Substitutions in a minibinder against a Caulobacterales head-tail adaptor protein

The site on this head-tail adaptor protein poses a problem of mixed chemistry. Much of it is loop, and its nonpolar side chains lie among acidic and basic ones, so a binder has to cover hydrophobic surface without leaving nearby charges or backbone groups short of partners.

Target sequence: MAWKPPGRSELRERVRFEVRRKGERVGGVIKEEWVTFCPDRRVRLLPQRGGESVIADRAAGVSVWILDVPADSVVRQITAAMRVVDARDEARTWDIKSPPLDLAGDDRWRTLTLEMGGSDG

Starting binder, 67 residues: SRSAEITVTRDGDDARILAEVYEDGREVGLLPPTIPLKRLPRVLRKIIREFGLEGVPVRIIFKEAPQ

Backbone model:
Amino acid sequence: MAWKPPGRSELRERVRFEVRRKGERVGGVIKEEWVTFCPDRRVRLLPQRGGESVIADRAAGVSVWILDVPADSVVRQITAAMRVVDARDEARTWDIKSPPLDLAGDDRWRTLTLEMGGSDG
Amino acid sequence: SRSAEITVTRDGDDARILAEVYEDGREVGLLPPTIPLKRLPRVLRKIIREFGLEGVPVRIIFKEAPQ
């Protein structure tokens, strides 16, 4: 099934994008913490389809997701060093595995590959 | 240091892309979308540019999807 731009009704999830930043020194150690880079956005967030491709080649308990978000000046700056957090369930987090890509070529969307389960340990 | 393997599987008028990007043998990037086959050259160029793969060893593998 080929990627198509989201319809308005397909933006059903709310997420935020966080970046790791050096925090304050605690007990002689600099503590890193996640801080908001891009506040809540409505997105299409779906697990990778096609069953036997990426999931079959990865460790058990790891899933790959595709995120589509409307492009804006903040969204265009998202990097693979950041993470995604479900705004409605902060225990649901994803590692970002790709830069934001403009798959349609019309500068209206950015698509990210995400990975869940690799860091839930 | 950086390298990549891009597997393109043709499925009728669609192409499934799996781009795996490594830094010193460690996976640092992954891209598995399916796109229309006619967009394949443009999407491959975007992958090369956005993952920073200009001048990087990139292996491209072409496959056909089972019917």

All structures and outcomes here are computed, with each verdict resting on a predicted interface and none on an experiment.

In the starting model, the binder's third strand runs along the site. Its E27 forms a salt bridge with target R58, P33 rests on target L103, and T34 hydrogen bonds backbone to backbone with target W3. Binder L18, on the second strand, covers target V54, while the binder's helix faces the target loop from S98 to A104. Each trial modifies the template, meaning the best design so far, and is compared with it.

Trial 1. I35->Q is predicted to impair binding. Binder I35, on the third strand, only grazes target A2 and W3, and the glutamine variant cannot be placed reliably on the target. So marginal a contact does not explain the loss. One possibility is that the hydrophobic, β-branched isoleucine supports the binder's own fold next to T34. The template keeps I35.

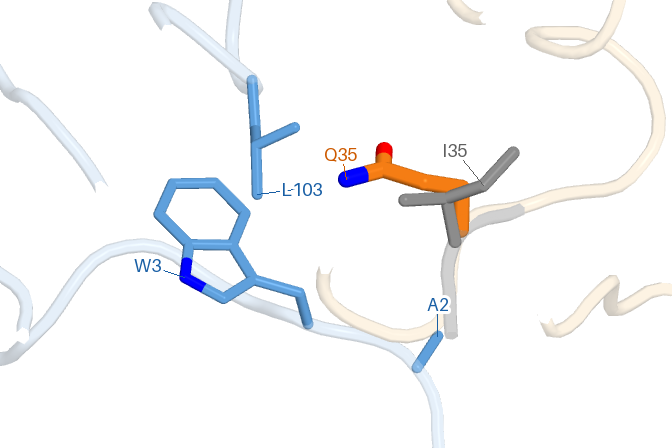
I35->Q near target A2, W3 and L103, with the variant overlaid on the earlier pose and, as in all close-ups, the old side chain gray, the new one orange and target residues blue. In every panel, a dashed line is a polar contact in that particular model; the text goes by what most predictions agree on, which may be fewer bonds.

Trial 2. With L31->K, predicted binding is reduced. The leucine, also on the third strand, makes only a glancing contact with target T113, and no dependable binding mode emerges for the lysine variant. A charge may be costly where this strand approaches the target, although no modelled contact confirms that. The starting design remains the template.

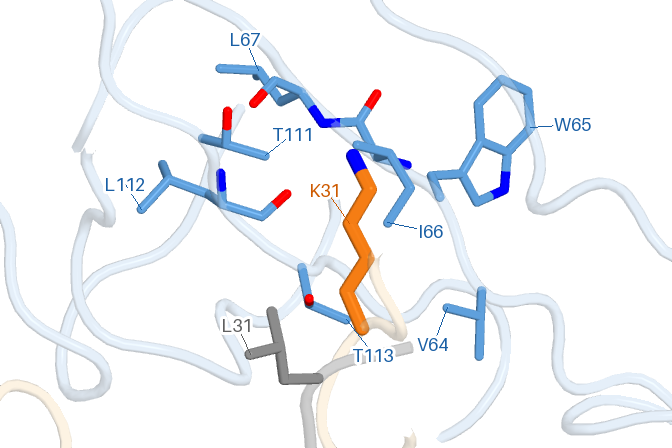
L31->K overlaid on the earlier pose, with target residues including V64, I66 and T113.

Trial 3. L30->V/F51->L is expected to give a weaker binder. In the template, L30 on the third strand lies at the edge of contact with target K97, S98 and T113, while F51 on the helix sits against target S98 and P99. The variant's placement is uncertain. Both side chains become smaller, and an aromatic ring, a good partner for proline, is removed, but the loss cannot be assigned to either substitution. Neither is retained.

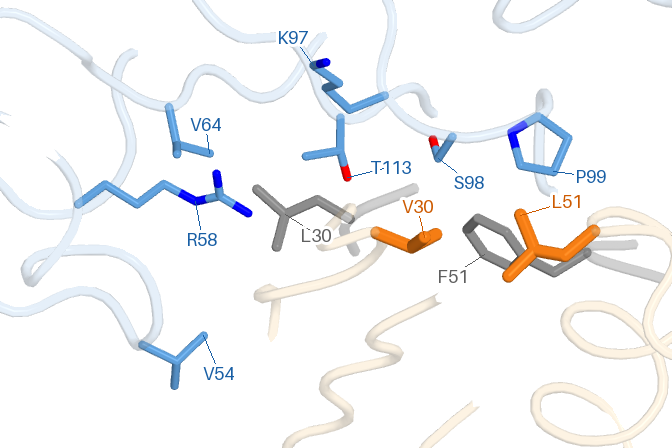
L30->V/F51->L with target residues including V64, K97, S98, P99 and T113.

Trial 4. E50->Q is predicted to destabilize the complex. Binder E50 extends from the helix to lie against target P99 and L101; with glutamine, the model finds no convincing arrangement of the two chains. The side chains are nearly the same size and the glutamate has no salt bridge to the target, so the contacts leave this result unexplained. E50 stays.

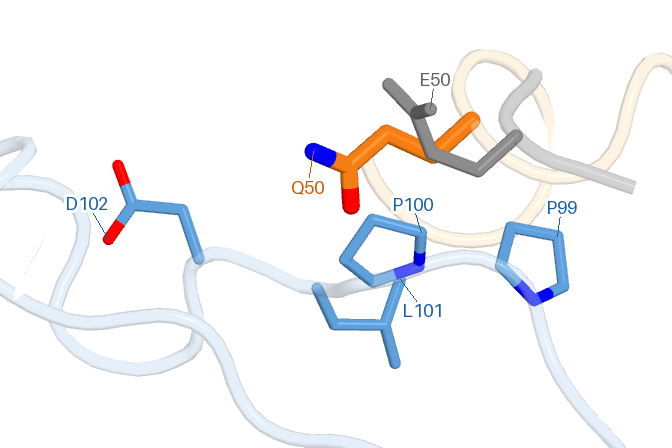
E50->Q beside target P99, P100, L101 and D102.

Trial 5. On P32->H, the modelled interface improves greatly. The proline, in the binder's third strand, scarcely reaches target Q48 and T113. Histidine hydrogen bonds to Q48 and lies against target E52. Elsewhere, binder D14 gains contact with target A2 and binder L30 with target V64. Proline restricts the backbone and has no amide hydrogen, so its removal may let the strand settle more closely, in addition to whatever the imidazole contributes. This variant becomes the template.

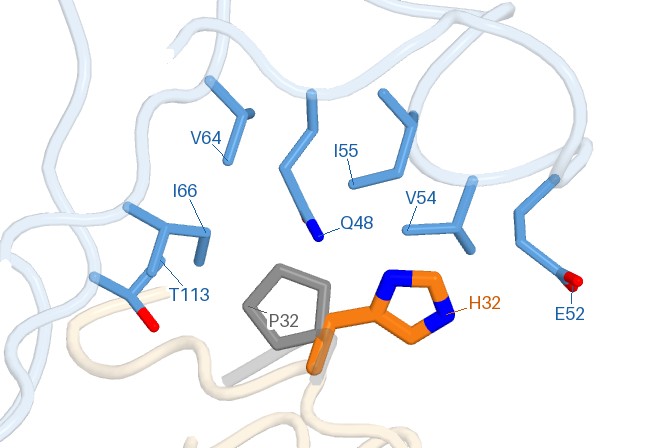
P32->H among target residues including Q48, E52, V64 and T113.

Trial 6. E20->S/H32->V improves predicted binding further. On the second strand, E20 brushes target V54, whereas serine has no persistent contact. At position 32, valine gives up the histidine's contacts with target Q48 and E52, meets target I66, and forms a backbone hydrogen bond to target T113. The histidine side chain is therefore dispensable. Valine's preference for extended backbone plausibly suits the new bond, but the gain cannot be divided between the substitutions. Both are carried forward.

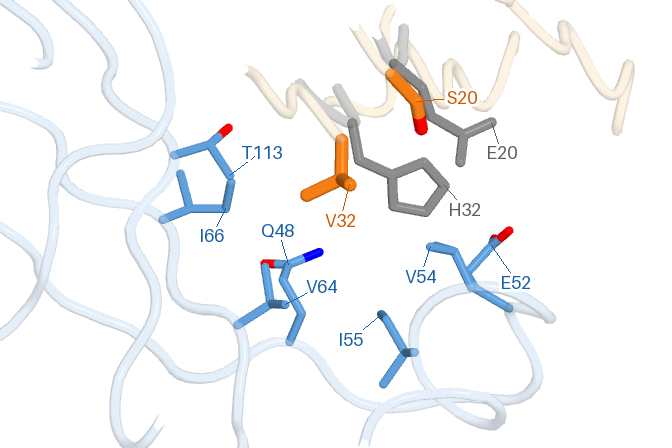
H32->V/E20->S with target residues including Q48, E52, V54, I66 and T113.

Trial 7. E50->S leaves predicted binding essentially unchanged. The shorter side chain on the binder's helix keeps the contact with target P99 and loses that with L101. This template evidently needs neither the charge nor the reach of glutamate, which argues against reading trial 4 as a general requirement for an acid here. The template retains E50.

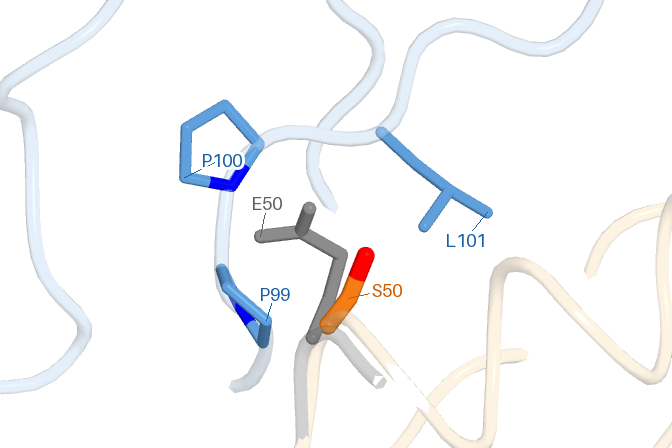
E50->S beside target P99, P100 and L101.

Trial 8. P33->A is predicted to stabilize the complex. Alanine rests on target L103 just as proline does, and the neighboring binder V32 loses its contact with target I66, so added packing does not account for the gain. A more likely cause is the backbone: removing another proline from the third strand may let it adopt a better geometry along the target. The template now carries S20, V32 and A33.

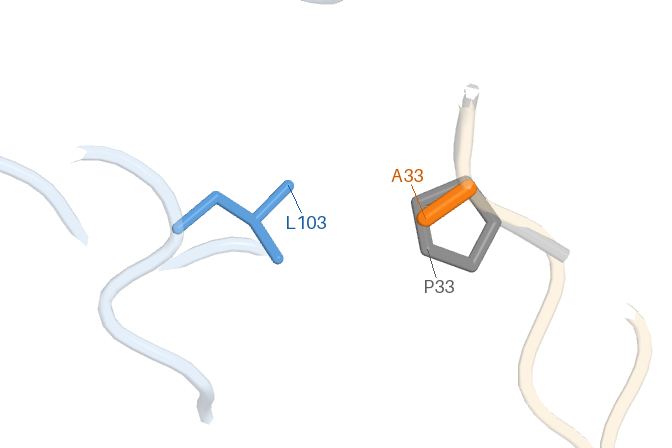
P33->A next to target L103.

Trial 9. L18->D makes no appreciable difference to predicted binding. Aspartate on the binder's second strand stays in contact with target V54, as leucine does. Exchanging a hydrocarbon for a carboxylate would normally be costly in a buried position, so this contact is probably peripheral and partly solvated. L18 is kept.

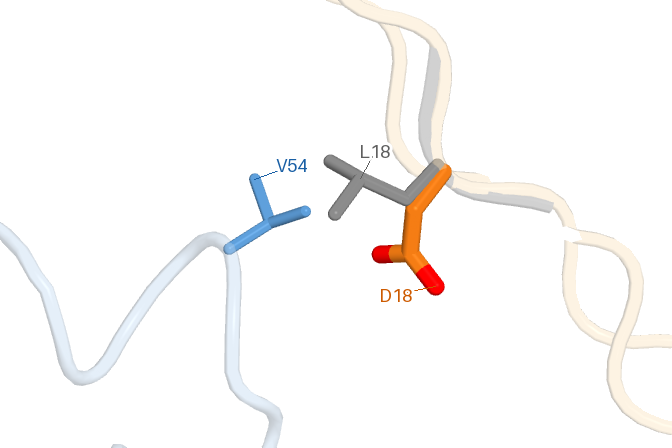
L18->D next to target V54.

Trial 10. With E27->F, the modelled interface deteriorates sharply. In the current template, E27 on the third strand forms salt bridges with target R58 and K97, despite lying near the like charge of target E115. Phenylalanine finds no lasting partner, and the binder shifts on the target. The ion pairs appear to hold this end of the strand in position, a role that an uncharged ring cannot fill. The substitution is discarded.

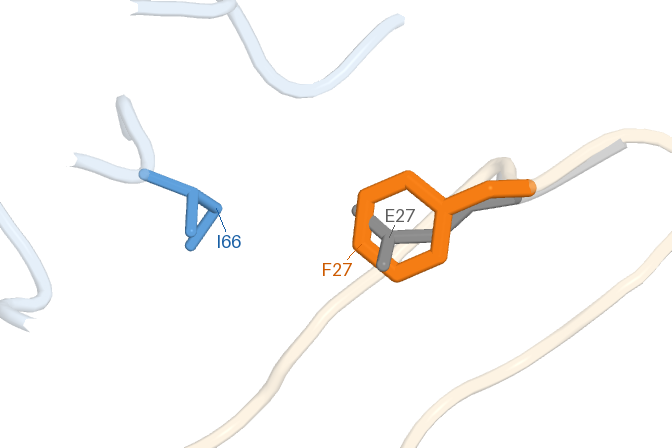
E27->F with target I66, the old binder overlaid on the new pose.

Trial 11. V32->M/K46->M is expected to bind about as well as the template. M32 preserves the backbone hydrogen bond to target T113 and extends to target I55 and V64. On the helix, K46 only skirts target D102 and G105, whereas methionine lies against L101 and D102. The extra nonpolar contact brings no net benefit, consistent with the backbone interaction at position 32 mattering more than side-chain reach. The template stands.

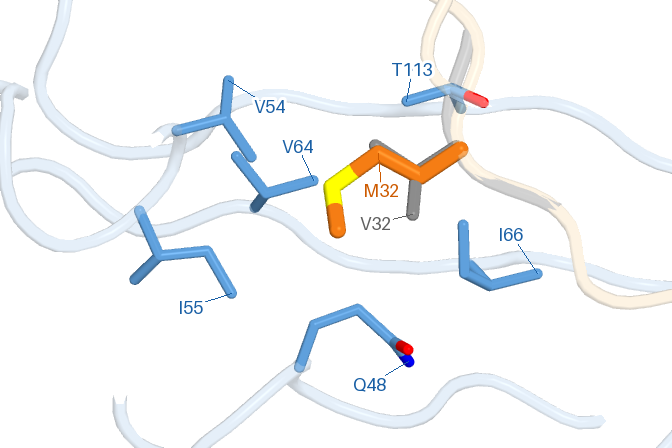
V32->M among target residues including I55, V64 and T113.

Trial 12. Predicted binding is unchanged by L30->I. By now binder L30 is well embedded, touching target R58, V64, K97 and T113 and hydrogen bonding backbone to backbone with K97. Isoleucine keeps all of this except the R58 contact. An aliphatic side chain of this size seems sufficient with either branching pattern, and the leucine stays.

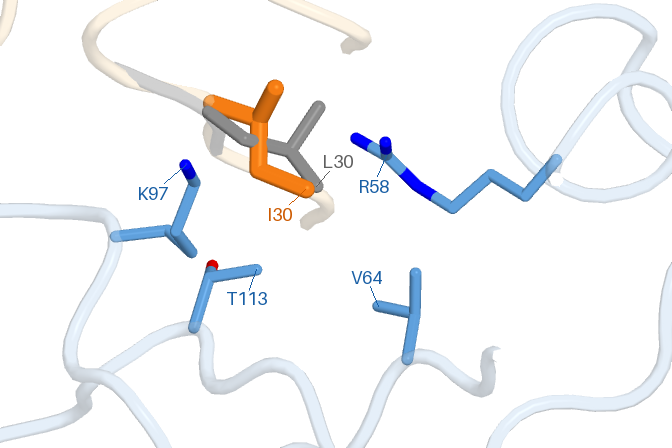
L30->I among target R58, V64, K97 and T113.

Trial 13. T9->I/G52->K neither stabilizes nor destabilizes the modelled complex to a clear degree. T9, on the binder's first strand, has no regular target contact, and isoleucine reaches target V54. Binder position 52, in a loop after the helix, stays clear of the target as glycine or lysine. As in trial 9, the chemistry offered to V54 seems to matter little. Neither substitution is adopted.

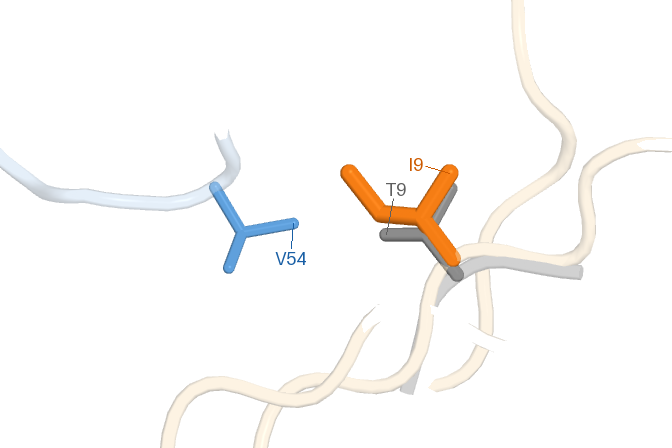
T9->I next to target V54.

Trial 14. E27->W/L30->W is expected to give a much weaker binder. W27 trades the salt bridges with target R58 and K97 for contact with target A59. W30 keeps the backbone bond to K97 and spreads over target V62, V64, K97, T113 and E115. New contacts also arise between binder E5 and target R58 (a salt bridge), binder L18 and R58, and binder L31 and target S98, yet they do not compensate. Given trial 10, losing E27 is the likely cause, although W30 may contribute. The template is unaltered.

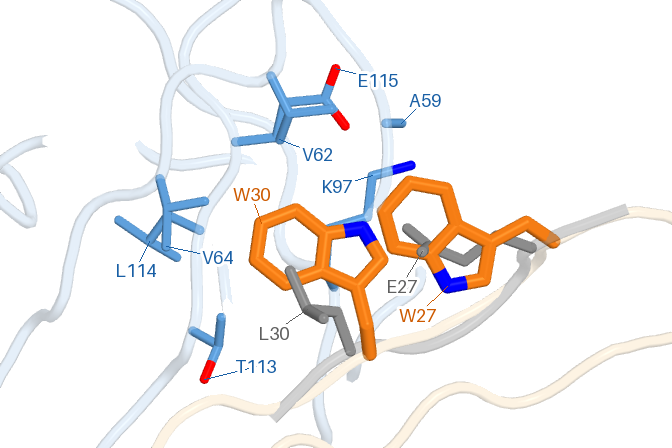
L30->W/E27->W with target residues including A59, V62, V64, K97 and E115.

Trial 15. For L18->F, the modelled interface is about as good as the template's. The ring widens the second strand's contact from target V54 alone to E52, V54 and I55. Leucine, aspartate and phenylalanine thus all give similar results at binder position 18, suggesting that this edge of the site is permissive. The template keeps leucine.

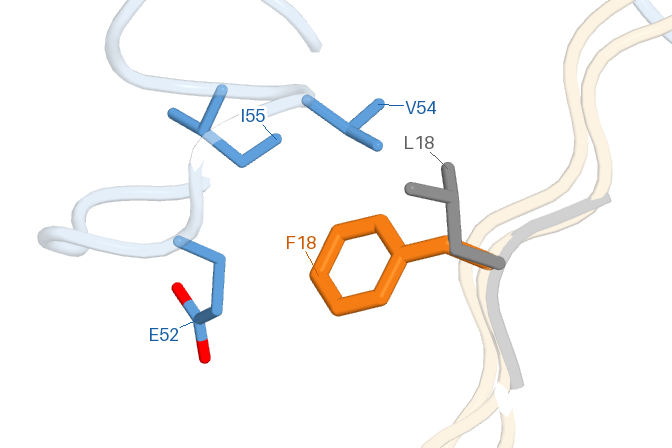
L18->F against target E52, V54 and I55.

Trial 16. E27->F/V32->L is predicted to impair binding severely. The template's E27 pairs with target R58 and K97 and its V32 backbone bonds to target T113, but the variant yields no trustworthy pose in which to follow these contacts. E27->F alone causes a large loss in trial 10 and could account for this one, leaving the effect of leucine unknown. Both substitutions are dropped.

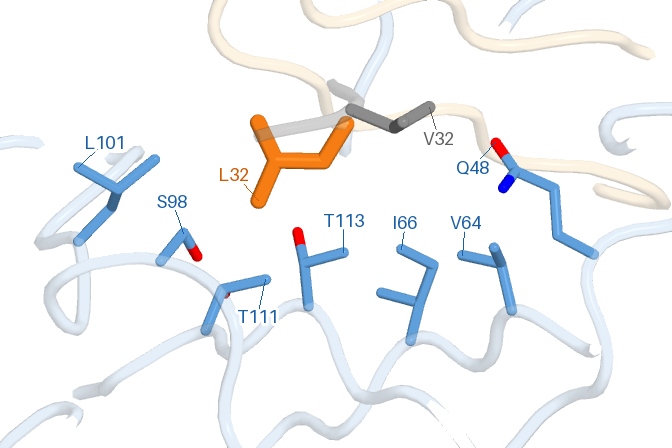
V32->L among target residues including Q48, V64, I66 and T113.

Trial 17. G52->K, taken alone, has no evident effect on predicted binding. Neither residue in this binder loop engages the target consistently, so the added charge probably faces solvent. This also suggests that the neutral result of trial 13 does not conceal opposing effects. G52 remains.

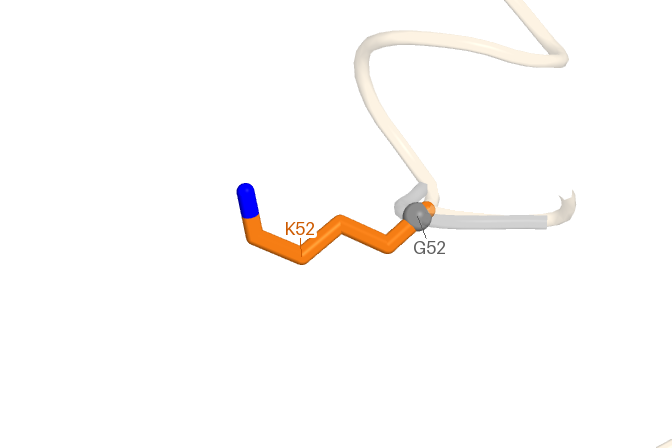
G52->K, with no target residue near enough to be drawn.

Trial 18. After R16->L/K46->N, predicted binding stays level with the template. R16, on the binder's second strand, forms a salt bridge with target E52, which leucine replaces with a contact to target V54. N46 on the helix is only loosely near target L101 and D102, much as lysine is to D102 and G105. Binder V32 gains contact with target Q48, and binder R42 hydrogen bonds to the backbone of target A104. The R16 salt bridge appears replaceable, though these gains may mask a cost. The template is retained.

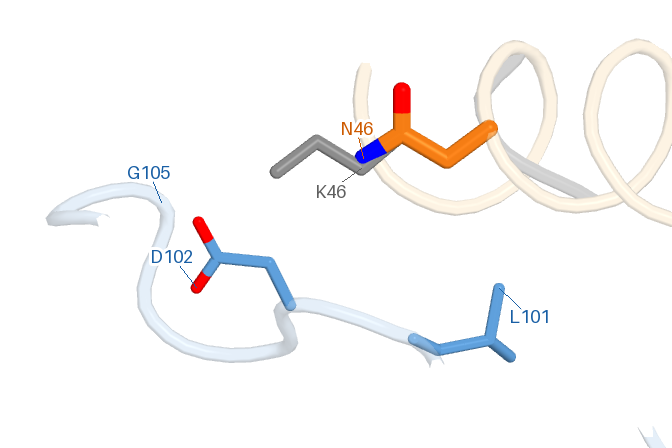
K46->N near target L101, D102 and G105.

Trial 19. T34->D/E50->R is predicted to destabilize the complex strongly. In the template, T34 lies against target M1 and A2 and bonds to the backbone of W3, while E50 touches target P99. The variant has no well-defined position on the target. Aspartate is a poor strand former and may disturb the pairing with W3, but the charge reversal on the helix could also be responsible. Neither substitution is kept.

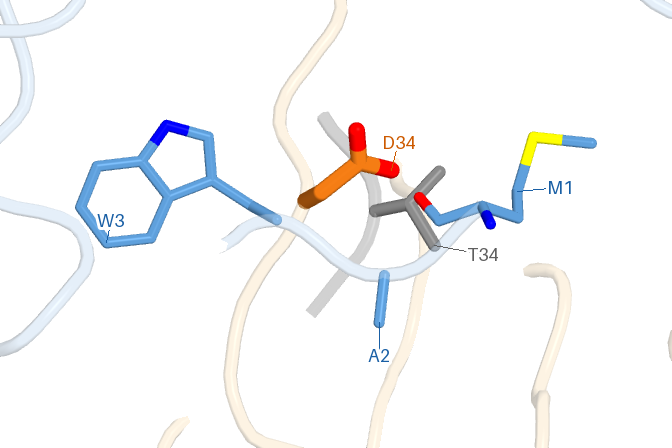
T34->D beside target M1, A2 and W3.

The best design overall is the template from trial 8, which differs from the start by E20->S/P32->V/P33->A. Its interface is modelled with confidence, and it is expected to be a much stronger binder than the starting design.

Final sequence: SRSAEITVTRDGDDARILASVYEDGREVGLLVATIPLKRLPRVLRKIIREFGLEGVPVRIIFKEAPQ

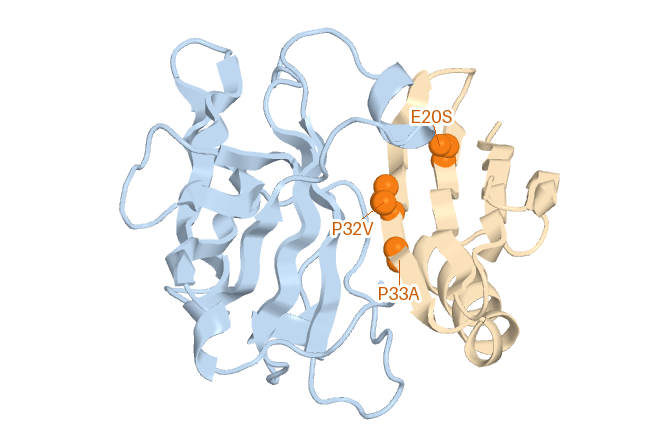
The whole final complex, with the target pale blue, the binder pale orange and the side chains that differ from the start as orange spheres.

The predictions favor a binder whose third strand carries the interface, with backbone hydrogen bonds from position 30 to target K97, from 32 to target T113 and from 34 to target W3. They favor glutamate at 27 to pair with target R58 and K97, leucine or isoleucine at 30 against target V64, and non-proline residues at 32 and 33. Valine suits 32, where methionine also appears tolerated, and alanine is enough to cover target L103 from 33. Threonine at 34 and phenylalanine at 51, the latter against target S98 and P99, are prudent to keep, although neither is tested in isolation.

The models disfavor an aromatic residue in place of binder E27 and, at least in the starting design, lysine at 31 and glutamine at 35 or 50. Binder positions 9, 16, 18, 46 and 52 appear permissive, and 50 accepts serine in a later template. Extra hydrophobic contact around target V54 brings no predicted gain; what the models favor is a well-seated strand with its acidic anchor intact.